# Designing a minibinder against Ribonuclease VapC

The target is Ribonuclease VapC from Mycobacteriales.

Target sequence: MADKLTRVAVDTSVILDFLIADDRAKADRAEHLLKGHSDRYTVLLPAIVIAEIAGAPTVRGHHLPKDDREERIAKALGWIRRSNFMVAELSERTARRAAEIAVEHQLKGPDATVLATAEQWGCTHLYASDGDHTKCDGKFGFKISEPDDPPPPELTLETELQRRADEAQGDG

Starting binder sequence: SQDAADRRLLELLADKMLRSTVRESVAAAHAVLEGIANFRLYADFLTEYIADLRASGSKNEAFLRALEDIRDEARRRAAQ

Modelled complex:
């Protein structure tokens, strides 16, 4: 059994920071977090995140042509399918816990649902960029924060292709 | 191994396409065609990527056709 990895929950805000990339620092932090899936931890997505991604790119991506914005949704949903993140479906039990959280912490339903999901699925961390989530740090059995700073620059498509081109020329 | 390195290259391509325009995505896929060693692996990757796009609601037939053309070229090179 290779399930020794801890679970970390990820809110829509972090996924959008990664996908939209209109703030480079936030995008880099989100990328580093998501690339840890299956290696450093298991990323858990509350199922509502999938729906929120489909609804959000047009709001945050108005600087892009319409066809590109719509294709981003298809690319994002395809990426989720290929990434094999753990997707946590919302049960009535979790929804009722979310209602308690919403009342206790004065949160809107979706925000409370994310917290309830992280709790019910035994996550050690909820990663979110939204202040309504991060203000709750210290109030649950898991840590709540924005993603951490990444290490120094990682491999990119461009650097790998350049490396291969150099190797073909005998530079390696 | 070379296959492991090619799989890493394809992961980088998927990431690039995820955050790029349609035009930039097609250009990146063309660049990988010239840099990859295992053309069958690439053709299989594109087959799955295109299927995921269609299943996920892509309606951009010009983009899908461009990726299919690259997949078909990878298949041709794999058969050589």

All structures and binding changes here are computer predictions, not laboratory measurements.

## The target's C-terminal stretch and central helix

Binder L9 rests against target L157, E160, L161 and R164, binder G35's backbone hydrogen-bonds to target R164, and binder F63 lies on target E71 and K75. Are L to H at position 9, G to F at position 35 and F to H at position 63 worth keeping?

Result: Yes, predicted binding improves, and this becomes the working design. Binder H9 and F35 hold no lasting contacts, and other links to target R164 disappear. Binder H63 adds a hydrogen bond to target E71, which may outweigh those losses.

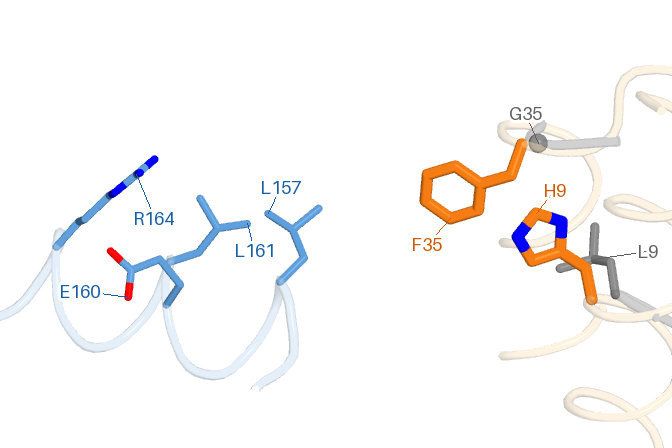
L to H at position 9 and G to F at position 35 near target L157 and R164, with old side chains gray, new ones orange and target residues blue. These views use one predicted model apiece and draw its polar contacts as dashes; the text counts only contacts that most of the models share.

Binder D52 forms a salt bridge with target R82, and binder L53 sits against target A74 and K75. Would D to E at position 52 with L to Y at position 53 mature affinity?

Result: No, predicted affinity erodes sharply, and the variant cannot be placed reliably. Longer side chains may crowd this face of the target helix.

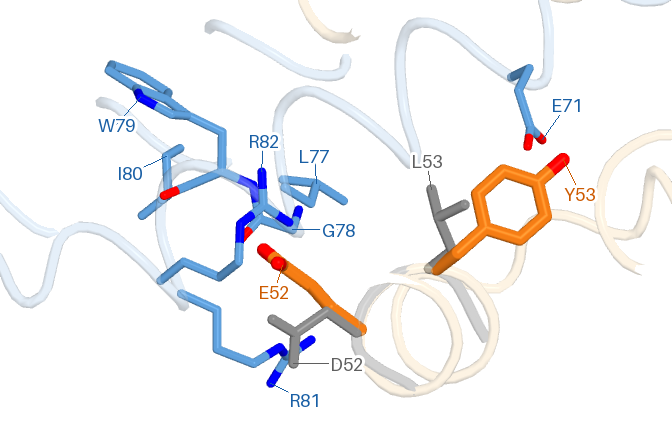
D to E at position 52 and L to Y at position 53, overlaid on the earlier pose near target G78 and R82.

Binder L18 nestles among target F18, L19, K75 and W79, while binder Y49 leans on target R82. Do L to F at position 18 and Y to W at position 49 gain or lose affinity?

Result: They lose heavily in the prediction. The new phenylalanine leaves target F18 and W79 for I20, V59, R72 and A76, and binder W49 finds no stable partner. Either ring may fit poorly.

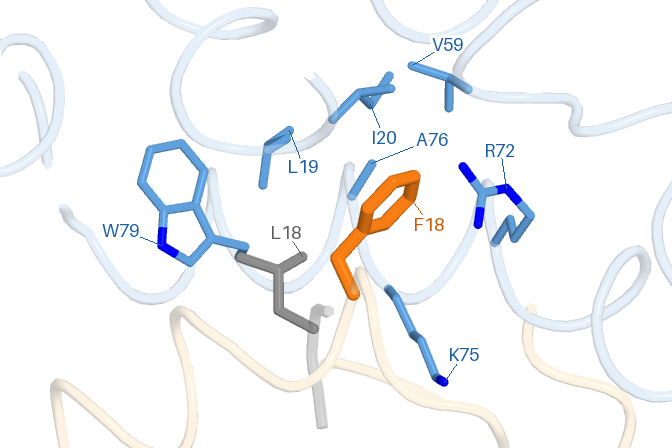
L to F at position 18 near target L19, K75 and W79.

## The binder's loops and neighboring helices

Binder S20, in a loop, hydrogen-bonds to target K75 through its backbone. Is S to Q at position 20 worth adopting?

Result: Yes, modelled binding improves, and the mutation is carried forward. The backbone bond persists, binder R19 settles against target A21, and binder N60 loses a hydrogen bond to target D67. Glutamine adds no contact itself, so its benefit may come through the loop's shape.

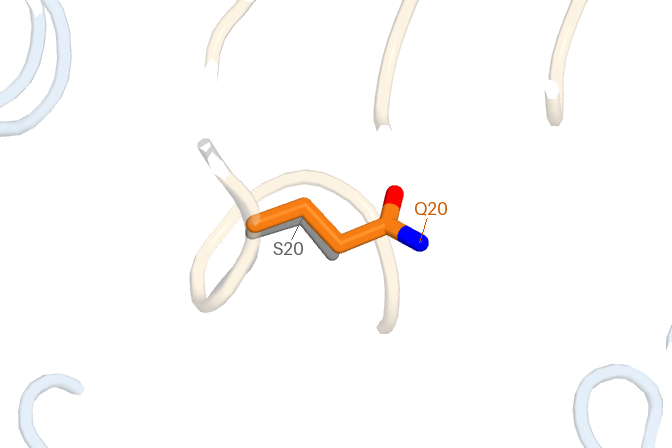
S to Q at position 20, with the old binder overlaid on the new pose.

Binder L13 has no consistent target contact, binder L53 meets target A74 and K75, and binder A55's backbone bonds to target R81. Would L to V at position 13, L to S at position 53 and A to G at position 55 mature affinity?

Result: No, computed affinity falls steeply, with no trustworthy binding pose. Serine gives up nonpolar surface and glycine tends to loosen helices, so either could contribute.

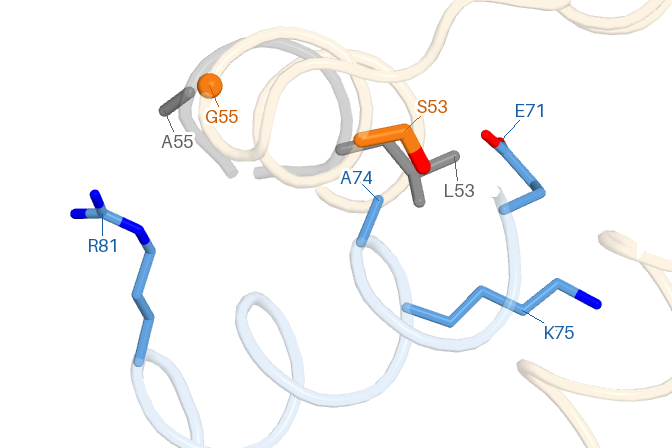
L to S at position 53 and A to G at position 55, overlaid on the earlier pose near target A74, K75 and R81.

Binder K16 touches target E158, and binder H63 hydrogen-bonds to target E71. Does affinity rise or fall with K to E at position 16 and H to L at position 63?

Result: It is predicted to fall sharply, and the pose becomes uncertain. Glutamate could repel target E158, while leucine's side chain cannot hydrogen-bond.

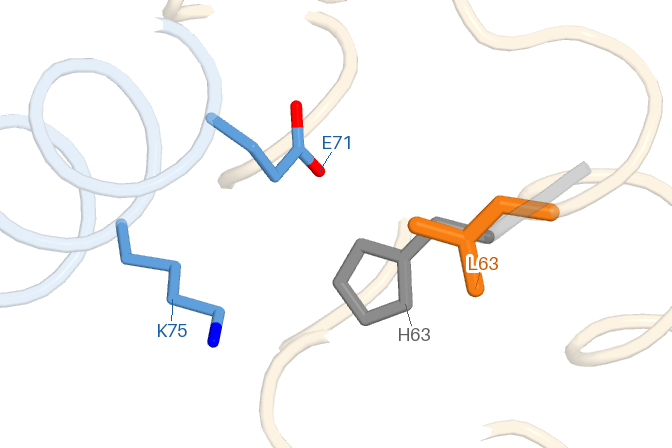
H to L at position 63, overlaid on the earlier pose near target E71 and K75.

In the working design, binder F35 now rests on target L161 and R164, while binder E48 has no regular partner. Should F to Q at position 35 and E to R at position 48 be kept?

Result: Yes, predicted binding improves, and both join the working design. Neither new residue holds a steady contact, so the contacts leave this gain unexplained.

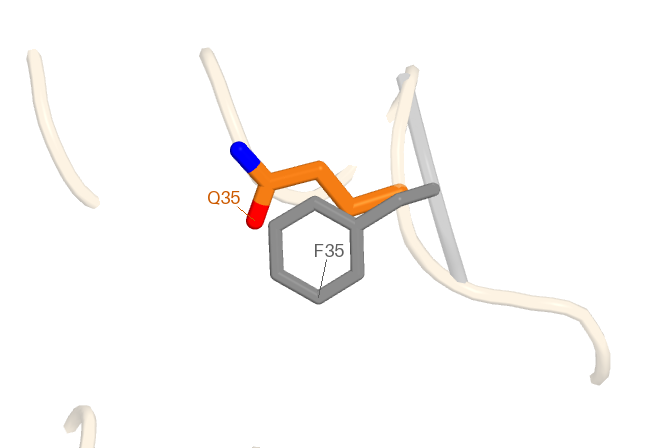
F to Q at position 35, with the old binder overlaid on the new pose.

Binder R23 makes no lasting target contact, while binder D52 lies against target R81 and forms its salt bridge with target R82. Are R to A at position 23 and D to T at position 52 affinity-maturing?

Result: No, modelled affinity erodes. Binder T52 hydrogen-bonds to target R82 but loses the charge pairing and the contact with R81, a plausible cause.

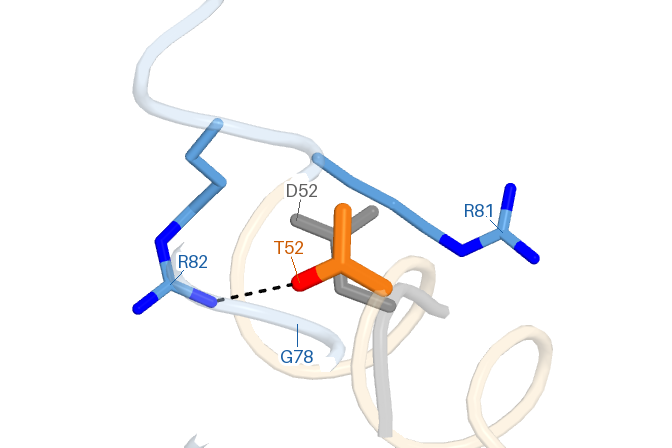
D to T at position 52 near target R81 and R82.

## Around target F18, L19 and the central helix

Binder L18 sits among target F18, L19, K75 and W79, its backbone bonding to R72, and binder S58 hydrogen-bonds to target E71. Do L to F at position 18 and S to D at position 58 gain or lose affinity?

Result: A large loss is predicted, without a dependable pose. Aspartate would face the like charge of target E71, and phenylalanine may again be too bulky.

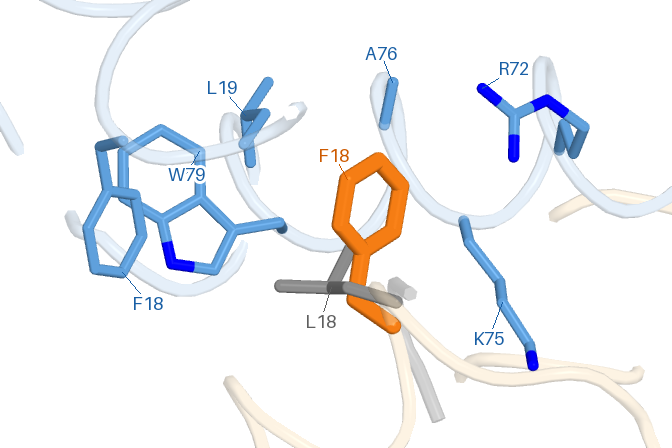
L to F at position 18 near target F18, L19 and W79.

Binder R8 forms a salt bridge with target E158, binder R19 touches target A21 and bonds to the target F18 backbone, and binder K59 grazes target E71. Are R to M at position 8, R to S at position 19 and K to L at position 59 worth keeping?

Result: No, computed binding declines severely, and no clear pose emerges. Removing positive charges near acidic residues may hurt, as may losing arginine's reach at position 19.

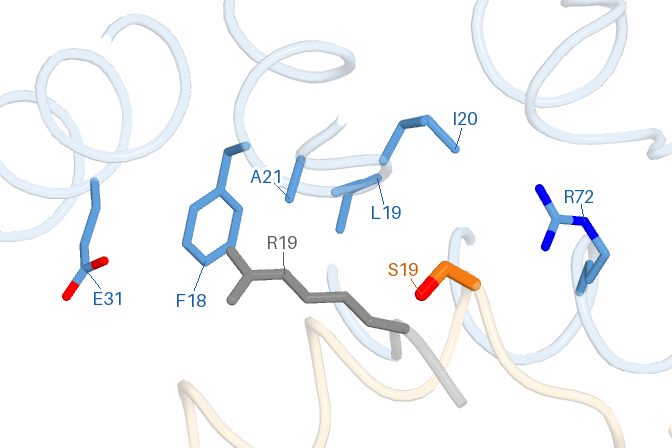
R to S at position 19 near target F18, A21 and E31.

Binder L18 and R19 both engage target F18, by packing and hydrogen bonding respectively. Would L to Y at position 18 with R to K at position 19 mature affinity?

Result: No, predicted affinity erodes greatly. Tyrosine loses target F18 and W79, lysine only brushes the target, and binder S25 loses its hydrogen bond to target K75. Positive charge alone may not replace arginine's hydrogen-bonding geometry.

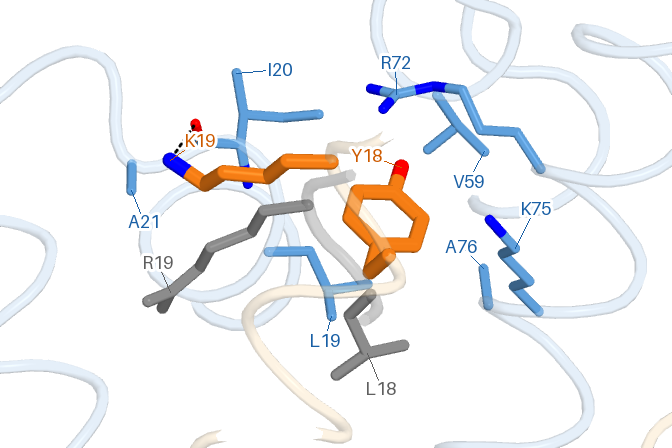
L to Y at position 18 and R to K at position 19 near target L19, A21 and R72.

Binder A55's backbone bonds to target R81, and binder S58 bonds to target E71. Is affinity gained or lost with A to E at position 55 and S to H at position 58?

Result: Much is lost in the prediction, and the placement is unreliable. Although glutamate could pair with arginine, these positions may need small side chains.

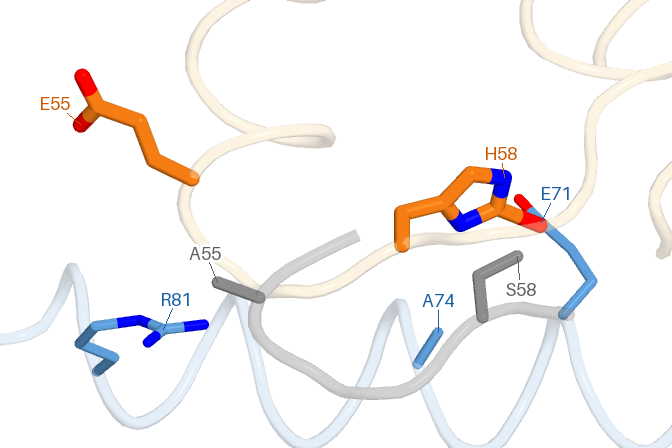
A to E at position 55 and S to H at position 58 near target E71 and R81.

Binder L18 contacts target F18, L19, K75 and W79, and binder T21 rests on target D68. Should L to W at position 18 and T to K at position 21 be adopted?

Result: No, modelled binding declines sharply. Binder K21 still meets target D68, but tryptophan shifts from target F18 and L19 toward G78 and R82, and binder Y49 loses target R82. The large ring probably disturbs the surrounding fit.

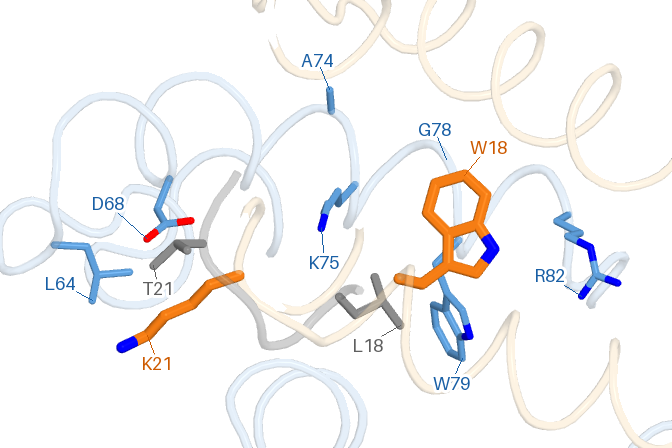
L to W at position 18 and T to K at position 21 near target D68, W79 and R82.

Binder T21 touches target D68, and binder A55 borders target R81. Would T to A at position 21 with A to F at position 55 count as affinity maturation?

Result: No, computed affinity drops far, leaving the pose in doubt. Alanine may weaken the loop's contact, while phenylalanine may crowd the target helix.

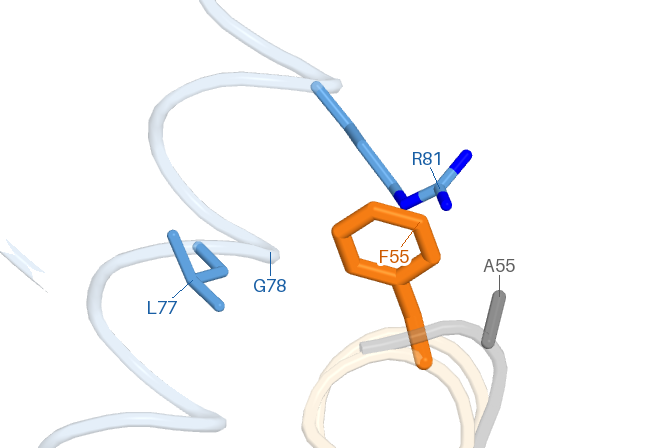
A to F at position 55, overlaid on the earlier pose near target L77, G78 and R81.

Binder R8 pairs with target E158, and binder R19 engages target F18 and A21. Do R to G at position 8 and R to N at position 19 gain or lose affinity?

Result: They are predicted to lose a great deal. The salt bridge vanishes, asparagine contacts target L19 and I20 instead, and binder L18 slips off target W79. Fresh contacts from binder D15 to target F18 and binder L18 to target A76 apparently cannot compensate.

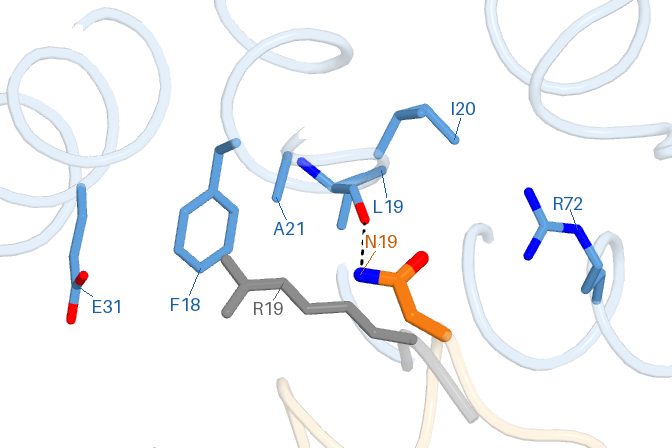
R to N at position 19 near target L19, I20 and A21.

Binder T21 meets target D68, binder L53 covers target A74 and K75, and binder G57 skims target A74. Are T to K at position 21, L to V at position 53 and G to Y at position 57 worth keeping?

Result: No, predicted binding declines steeply, with no credible pose. Valine shortens a packing side chain, and tyrosine may strain a loop that relies on glycine's flexibility.

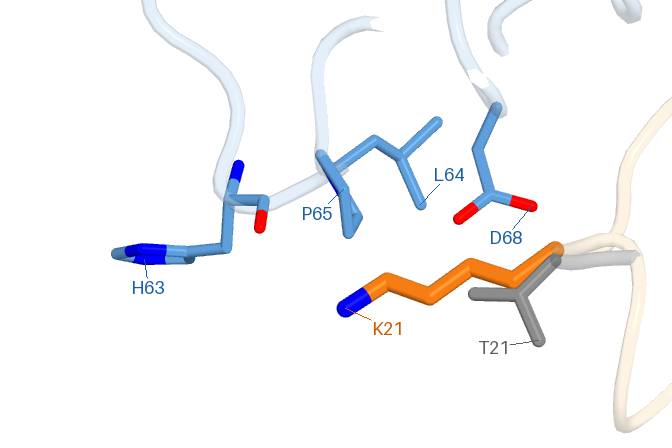
T to K at position 21, overlaid on the earlier pose near target L64, P65 and D68.

## The binder's first helix

Binder L12 now has no stable target contact, while binder L18 lies among target F18, L19, K75 and W79. Would L to K at position 12 with L to V at position 18 mature affinity?

Result: Yes, predicted affinity matures, giving a new working design. Binder K12 holds no steady contact, and binder V18 fits against target L19, K75 and A76. Binder E11 reaches target K35, while binder D15 touches target F18 and hydrogen-bonds to W79. The smaller valine may let this helix settle closer, though neither mutation is tested alone.

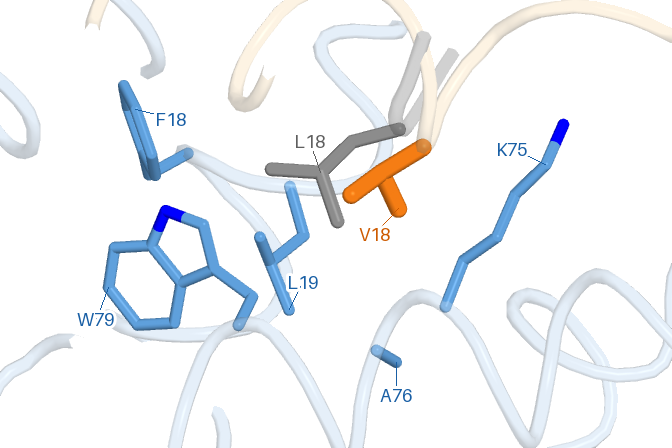
L to V at position 18 near target L19, K75 and A76.

Binder D15 engages target F18, K35 and W79 but sits near the like-charged target E31, and binder D52 pairs with target R82. Do D to L at position 15 and D to E at position 52 gain or lose affinity?

Result: They lose heavily in the prediction, and the pose is unresolved. Leucine removes the repulsion but also a salt bridge and a hydrogen bond, and glutamate may be too long at position 52.

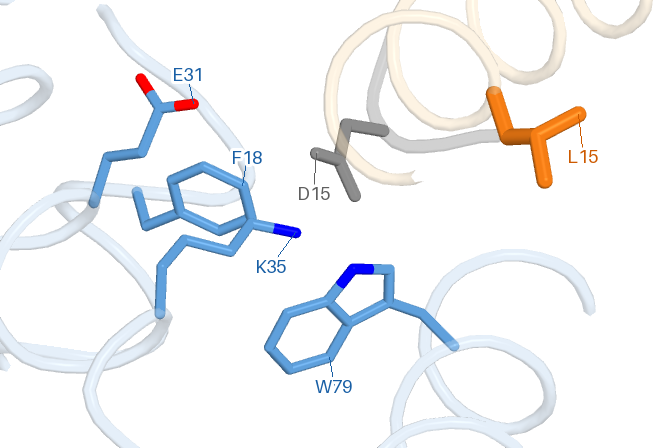
D to L at position 15, overlaid on the earlier pose near target E31, K35 and W79.

## What the target wants from a binder

The best design carries binder H9, K12, V18, Q20, Q35, R48 and H63. Its interface is confidently modelled, and it is predicted to bind far better than the starting binder.

Final binder sequence: SQDAADRRHLEKLADKMVRQTVRESVAAAHAVLEQIANFRLYADFLTRYIADLRASGSKNEAHLRALEDIRDEARRRAAQ

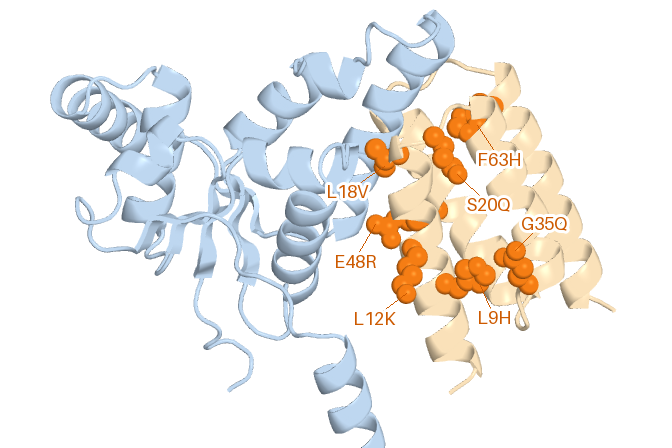
The final complex, with the target pale blue, the binder pale orange and side chains that differ from the start as orange spheres.

Since most mutations come in groups, individual preferences are inferences. The predictions favor a compact aliphatic residue at binder position 18, against target L19, K75 and A76. Around it, they favor acidic binder E11 and D15 facing target K35, and binder R19 reaching the target backbone at F18 and L19. Glutamine at binder position 20 is the only substitution favored on its own.

Along the target's central helix, the predictions favor binder T21 against target D68, hydrogen-bond donors S58 and H63 facing target E71, binder L53 over target A74 and K75, and binder D52 paired with target R82. Binder A55 and S56 keep the close approach small, and the backbones of binder M17 and Q20 join the S25 side chain in bonding to target K75. The best design has no steady contact with the target's C-terminal stretch.

The predictions argue against aromatic rings at binder position 18, bulk at positions 55 and 57, and an acid facing target E71. Every variant that replaces binder R19, T21, D52, L53 or S58 also fares worse, even when the charge is preserved.